The binder covered a mostly strand-built surface of a DUF551 domain-containing protein from Morganellaceae, where a patch of aromatic and isoleucine side chains lay beside an acidic loop and a lysine. The binder was an antibody Fv. All structures and binding changes described here were computed, not observed in an experiment.

Target sequence: MQGTNWVKVSEGLPKDYMVVLTKNNGAIVRAIFIHDEEKNPTFIHFSRNGKRRILGDVTEWYSPINARG

Starting Fv: VH: QVQLVQSGAEVKKPGASVKVSCKASGYTDTRAYVHWVRQAPGQGLEWMGRIFILFEEIKYAPRLQDRVTMTRDTSTSTVYMELSSLRSEDTAVYYCARVDTLSKTLEWVWGQGTTVTVSS VL: DVVMTQSPLSLPVTLGQPASISCKSSQSLLRSDGKNSLNWFQQRPGQSPRRLIYKASNRISGVPDRFSGSGSGTDFTLKISRVEAEDVGVYYCMQNLQDPYTFGQGTRLEIK

Modelled complex:
Amino acid sequence: MQGTNWVKVSEGLPKDYMVVLTKNNGAIVRAIFIHDEEKNPTFIHFSRNGKRRILGDVTEWYSPINARG
Amino acid sequence: QVQLVQSGAEVKKPGASVKVSCKASGYTDTRAYVHWVRQAPGQGLEWMGRIFILFEEIKYAPRLQDRVTMTRDTSTSTVYMELSSLRSEDTAVYYCARVDTLSKTLEWVWGQGTTVTVSS
Amino acid sequence: DVVMTQSPLSLPVTLGQPASISCKSSQSLLRSDGKNSLNWFQQRPGQSPRRLIYKASNRISGVPDRFSGSGSGTDFTLKISRVEAEDVGVYYCMQNLQDPYTFGQGTRLEIK
Repeated sequence: MQGTNWVKVSEGLPKDYMVVLTKNNGAIVRAIFIHDEEKNPTFIHFSRNGKRRILGDVTEWYSPINARG
Repeated sequence: QVQLVQSGAEVKKPGASVKVSCKASGYTDTRAYVHWVRQAPGQGLEWMGRIFILFEEIKYAPRLQDRVTMTRDTSTSTVYMELSSLRSEDTAVYYCARVDTLSKTLEWVWGQGTTVTVSS
Repeated sequence: DVVMTQSPLSLPVTLGQPASISCKSSQSLLRSDGKNSLNWFQQRPGQSPRRLIYKASNRISGVPDRFSGSGSGTDFTLKISRVEAEDVGVYYCMQNLQDPYTFGQGTRLEIK
């Protein structure tokens, strides 16, 4: 069961350098969040083969914050 | 204030490779983007790619992706751009430009440019 | 790739008079946050380029206020309210909404 804290990107963003789970085109993908060189929100995926890729279609991210403060 | 110093001019023959360095003066913060932009004689600017230094997240312009490699050496605050299989149309001034993500100014700080001449 | 088209390509201007440079993109540069990913660069003779304007209308710190950017979507304008001798050079628009980033062809501003 999951008491889930999925947050819509339109409603909130992680802090810079947080590692979060994301929903990306129906898949759950781990990413690190930053603000880029023009302060735009950016999710960067680290694949198992070491490639780094900006995720273009993130709709939600998992906030561990919680309910249990 | 950050300054970028690029390696010196190069003359190459077709088919060779060139590797241009871009060193940040005394600076070690890796939370920065470096772009590479080239300019052929009498022509406009062409974006070649960028690297986010901290994560080594790299994007190449598709037109060059088979021939360009960008790397970093964080211990020397230096990024590199290598272009292989050189052709005469690669003759250009090659610039690096840096933007720190923590900067409030959003200024692109440019190197002085490196002239690469490809001739037979 | 997003094609950026500048006009005019050559712009002779009398000192003290205004100048205006147009840039059109083949696709909208409007982001979901309502900002446009459009930049203006200046390259003085013999120098590296310098960013003047980002997100269509925001001046970089240290850029004189006689430079202003405007426009949205596909149509953008750089204006210089009173041209000075130091403004001679080539001006480029650039989009950074999509990779690869692409520049316009450049507009050469000269004092006549």

H: and L: mark the binder's heavy and light chains, and residues without a prefix belong to the target. Numbering runs sequentially along each chain, not by an antibody scheme. Each candidate was built on the template, meaning the best design so far, and its substitutions were dropped unless noted as kept.

Basically, R to G at position H:31, Y to F at H:33 and Y to R at L:101 pushed predicted binding sharply downward. In the template, H:R31 rested against Y17, H:Y33 lay on D36 and E37, and L:Y101 hydrogen-bonded to E37. The candidate could not be placed reliably, and no single substitution could be blamed.

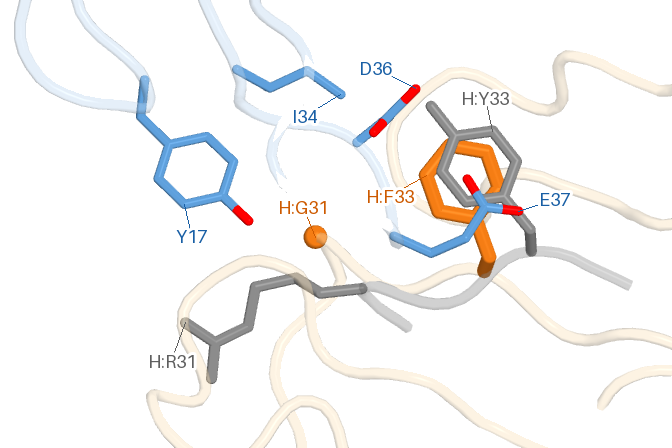
Y to F at H:33 and R to G at H:31, with old side chains gray, new ones orange, and target Y17, I34, D36 and E37 blue. Here and below, any dashes link polar atoms that lie close in one sampled model; a bond that most other predictions lack is treated as absent in the text.

For F to Y at position H:55, S to R at H:103 and R to Q at L:31, the predicted consequence was much worse binding. H:F55 had nestled among Y17, I32, I44 and F46, H:S103 had made a backbone hydrogen bond with K39, and L:R31 had bonded to N40. A hydroxyl may have suited that greasy patch poorly, but no trustworthy structure emerged to check this.

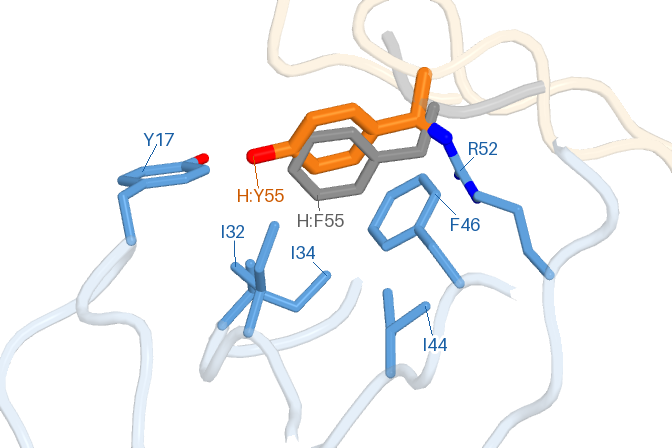
F to Y at H:55, with Y17, I32, I44 and F46.

Engineered into CDR-H2, L to V at position H:54 roughly preserved modelled binding. Leucine had leaned on Y17, which the shorter valine only grazed, while H:F52 picked up I44. The two changes may have offset each other, and the template kept leucine.

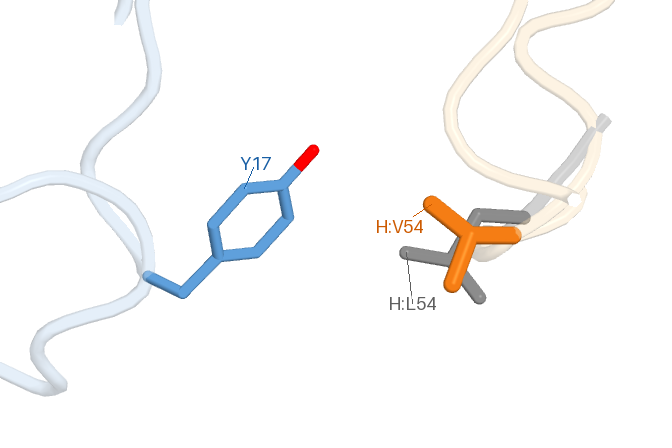
L to V at H:54, with Y17.

A CDR-H2 substitution, E to D at position H:57, weakened predicted binding. Glutamate had lain against R52 and I54, whereas aspartate held no lasting contact. Since the charge was unchanged, the lost reach of one methylene was the likely cause.

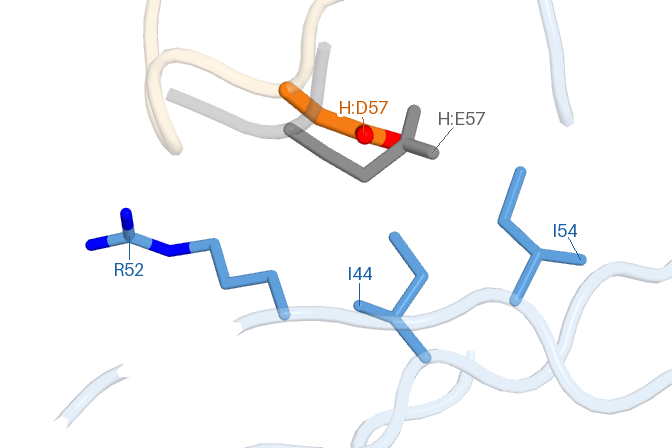
E to D at H:57, with I44, R52 and I54.

Y to A at position H:33 pushed computed binding downward. The CDR-H1 ring had covered D36 and E37, and alanine offered only a backbone hydrogen bond to E37. The binder shifted, bringing H:T101 against E37 but costing the packing of H:H35 on E37, H:F52 on I34 and H:L54 on Y17. The ring apparently helped seat its neighbours.

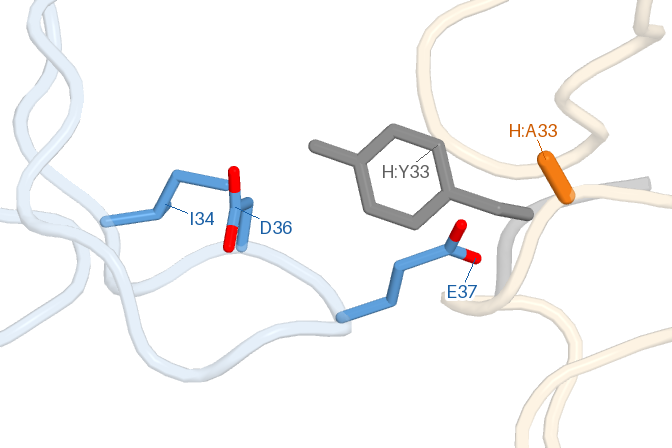
Y to A at H:33, with I34, D36 and E37.

With T to Q at position H:101, predicted binding improved. Threonine had rested on D36. Glutamine retained the backbone hydrogen bond to K39 and added bonds to D16, Y17 and the backbone of target H35. Its longer amide presumably let CDR-H3 reach polar partners that threonine could not. This candidate became the template.

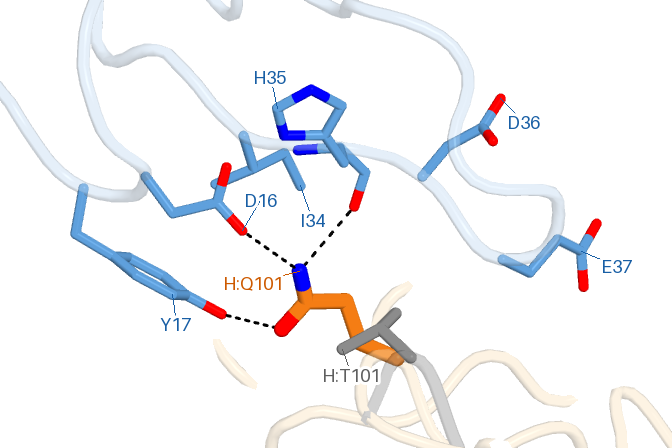
T to Q at H:101, with target D16, Y17, H35 and D36.

Introduced into that template, L to R at position H:106 greatly loosened modelled binding. The CDR-H3 leucine had only brushed E37 and K39. Arginine formed salt bridges with E37 and E38, but the binder docked differently, suggesting that attractive charge pairs did not make up for leaving the earlier arrangement.

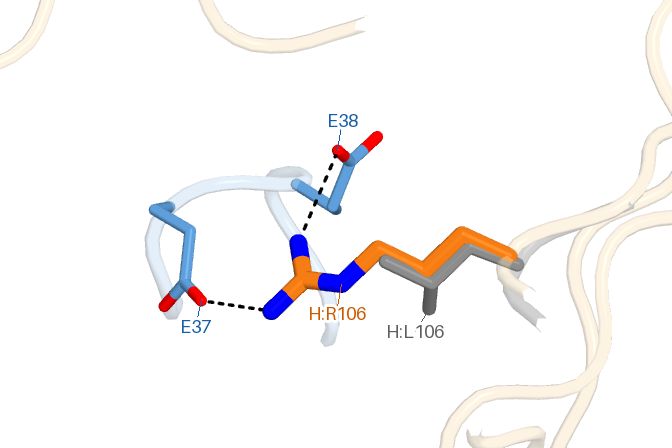
L to R at H:106, with E37 and E38 and the old binder overlaid on the new pose.

In CDR-H2, L to W at position H:54 weakened predicted binding severely. Both side chains lay against Y17, so the contacts did not explain the drop. Given that valine was tolerated, excess bulk was a reasonable guess.

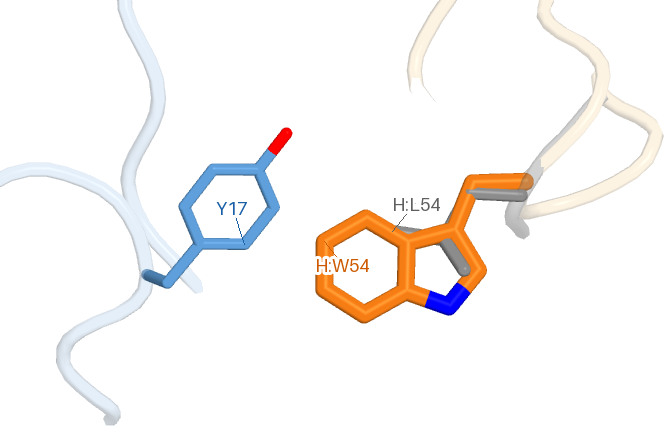
L to W at H:54, with Y17.

Basically, V to Y at position H:99 drove computed binding far downward. The CDR-H3 valine had sat against E37, and the candidate had no dependable placement. There was probably too little room for an aromatic ring.

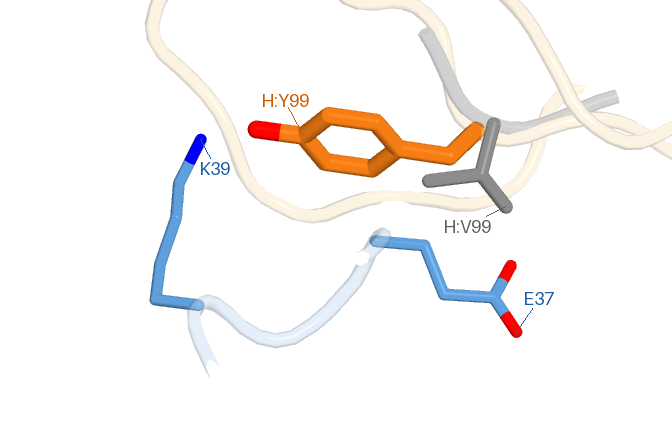
V to Y at H:99, overlaid on the template's pose, with E37 and K39.

For Y to R at position H:33, F to E at H:55 and S to Y at H:103, the prediction was worse binding. H:R33 formed a salt bridge with E37 but approached the like charge of R52. H:E55 traded the hydrophobic patch for a salt bridge with R52, and H:Y103 lost serine's bond to K39. The binder shifted, gaining contacts with E38, K39 and P41 while H:R31 left Y17 and H:H35 left E37. The new ion pairs seemingly could not cover these combined losses.

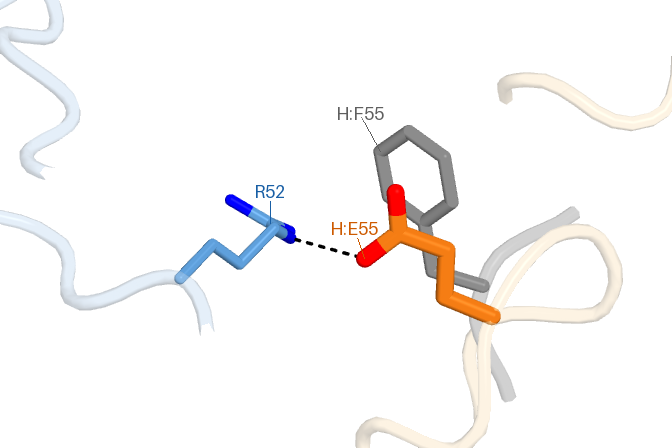
F to E at H:55, with R52 and the old binder overlaid on the new pose.

Built into CDR-H1, R to P at position H:31 drastically loosened predicted binding. Arginine had lain against Y17, and no credible complex emerged with proline. Either the lost contact or proline's constraint on the loop backbone could have been responsible.

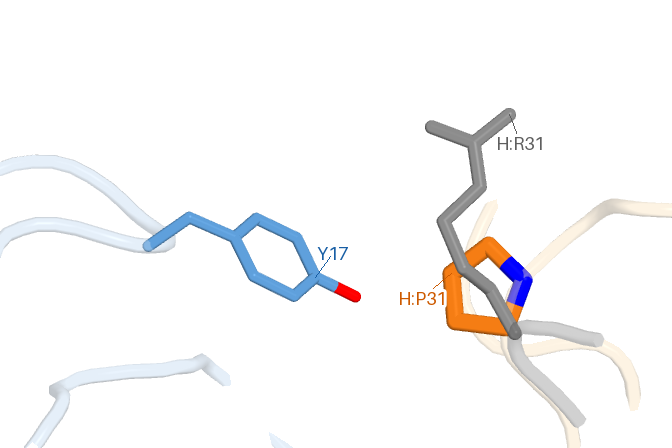
R to P at H:31, overlaid on the template's pose, with Y17.

An aromatic-to-aliphatic substitution, F to I at position H:55, greatly weakened modelled binding. Isoleucine still touched I44 and F46 and made a backbone hydrogen bond to R52, but it missed Y17 and I32. Hydrophobicity alone seemed insufficient without the ring's reach across the patch.

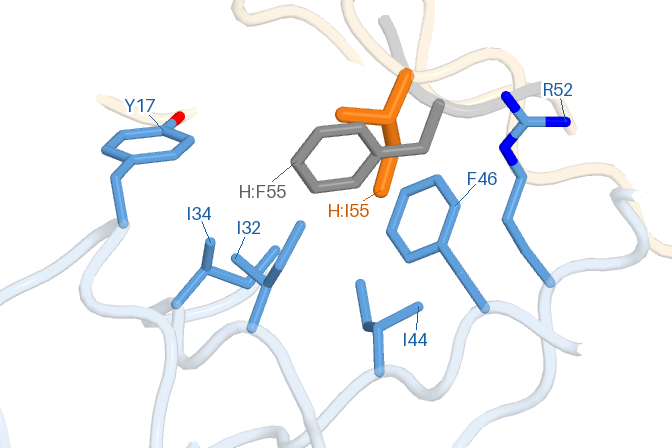
F to I at H:55, with Y17, I32, I44, F46 and R52.

Together, F to L at position H:52, F to A at H:55 and Y to H at L:101 sent predicted binding steeply downward. The phenylalanines had covered I34 and the patch around I44, while L:Y101 only skimmed E37 in this template. Losing both CDR-H2 rings was a plausible cause, though the candidate's placement was too uncertain to tell.

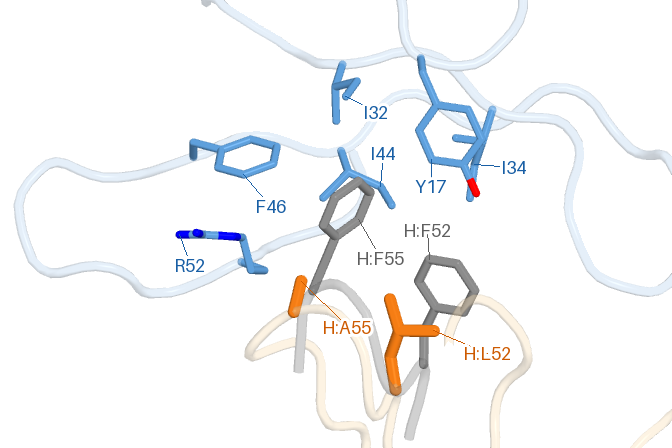
F to A at H:55 and F to L at H:52, overlaid on the template's pose, with Y17, I32, I34, I44 and F46.

With R to N at position H:50, R to Y at L:31 and Y to R at L:101, computed binding worsened. H:50 exchanged a glancing contact with I54 for one with E37. L:Y31 stayed against N40 without arginine's hydrogen bond, and L:R101 gained a salt bridge to E37 while H:H35 lost its packing there. The individual effects could not be separated.

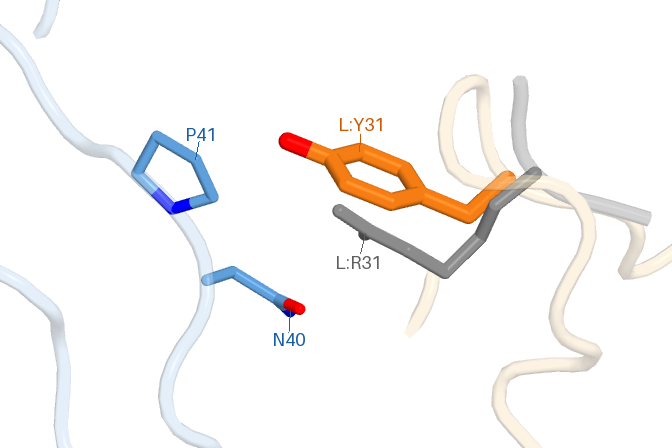
R to Y at L:31, with N40 and P41.

Engineered into CDR-L3, D to A at position L:99 tightened predicted binding and was kept. Neither residue touched the target consistently, so the contacts offered no explanation. Removing a negative charge may have eased longer-range repulsion from the acidic loop.

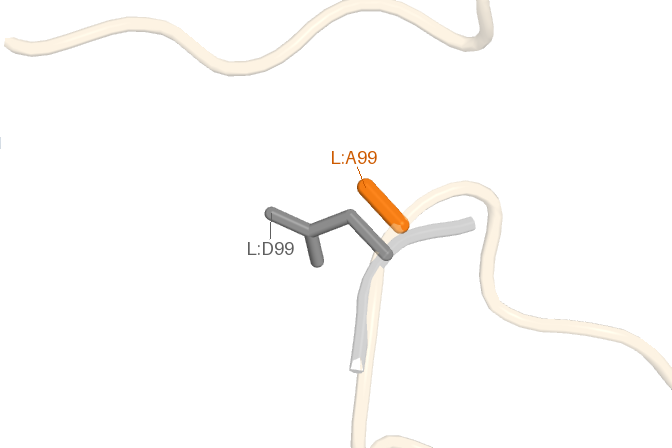
D to A at L:99, with no target residue close enough to draw.

A set of CDR-H3 substitutions, L to Q at position H:102, K to D at H:104 and L to R at H:106, strengthened modelled binding, and all were kept. H:102 remained marginal, now grazing Y17 as well as K39. H:D104 formed a salt bridge with K39, where lysine had made no stable contact. H:R106 lay along K39 and bonded to the E38 backbone. That arginine had fared badly alone, so its effect apparently depended on its surroundings, perhaps on the new aspartate nearby.

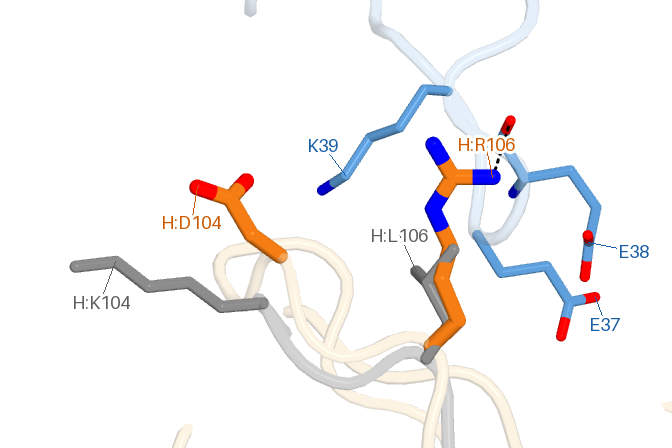
L to R at H:106 and K to D at H:104, with E37, E38 and K39.

Basically, R to Y at position H:50, F to D at H:52 and E to H at H:57 pushed predicted binding far downward. H:R50 had lightly touched E37 and I54, H:F52 had covered I34, and H:E57 had rested on R52 and I54. No reliable structure resulted, although a carboxylate facing I34 would plausibly have been costly.

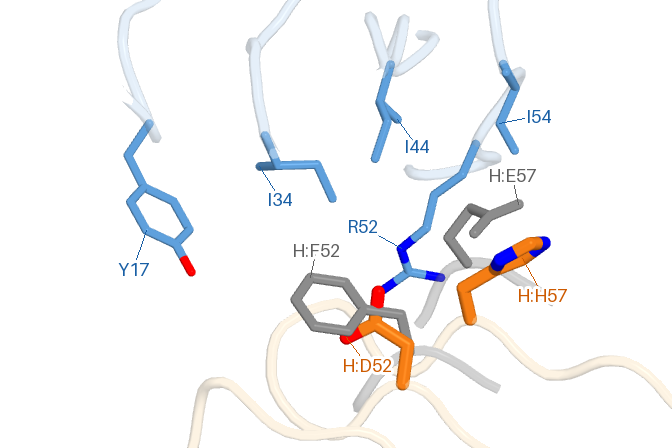
E to H at H:57 and F to D at H:52, with I34, I44, R52 and I54.

For F to Q at position H:52, the computed consequence was weaker binding. Glutamine gave up the ring's contact with I34 and found no steady replacement. H:Q101 also lost its hold on D16 and Y17, suggesting that the phenylalanine helped position CDR-H3.

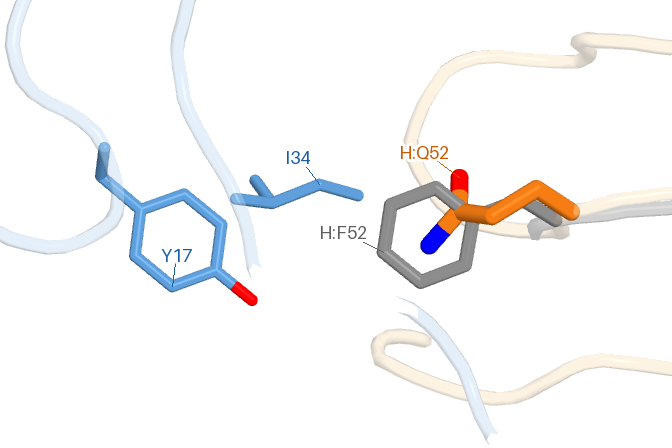
F to Q at H:52, with Y17 and I34.

The best design overall combined T to Q at H:101, L to Q at H:102, K to D at H:104, L to R at H:106 and D to A at L:99. It was predicted to bind far better than the starting Fv, with a confidently modelled interface.

Its sequence: VH: QVQLVQSGAEVKKPGASVKVSCKASGYTDTRAYVHWVRQAPGQGLEWMGRIFILFEEIKYAPRLQDRVTMTRDTSTSTVYMELSSLRSEDTAVYYCARVDQQSDTREWVWGQGTTVTVSS VL: DVVMTQSPLSLPVTLGQPASISCKSSQSLLRSDGKNSLNWFQQRPGQSPRRLIYKASNRISGVPDRFSGSGSGTDFTLKISRVEAEDVGVYYCMQNLQAPYTFGQGTRLEIK

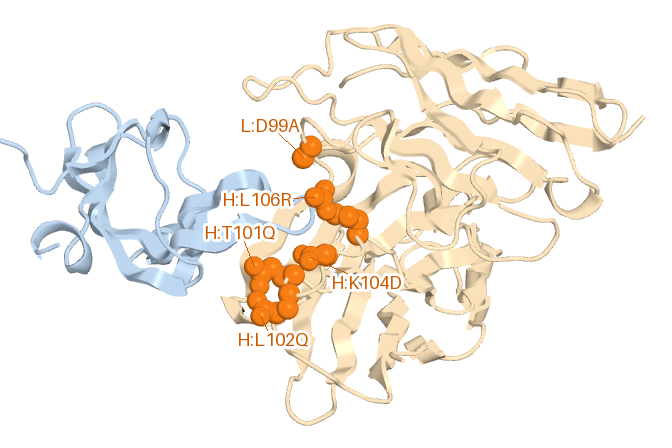
The whole final complex, with the target pale blue, the binder pale orange and the substituted side chains as orange spheres.

On the hydrophobic side of this target, the predictions favored phenylalanine at H:55 across Y17, I32, I44 and F46, and another at H:52 on I34. Around them, they favored a modest aliphatic residue at H:54 and arginine at H:31 against Y17, plus the full length of glutamate at H:57 for R52 and I54.

On the polar side, they favored H:Y33, H:H35 and a compact H:V99 around E37, and glutamine at H:101 reaching D16, Y17 and the target backbone. H:D104 and H:R106 engaged K39, with a benefit seen only as a set with H:Q102. The basic L:R31, L:R51 and L:K55 held N40 and E38, and alanine was preferred over aspartate at L:99.

The models argued against trimming the rings at H:33, H:52 or H:55, adding bulk at H:54 or H:99, putting proline at H:31, and gaining salt bridges at the expense of existing packing or the binder's orientation.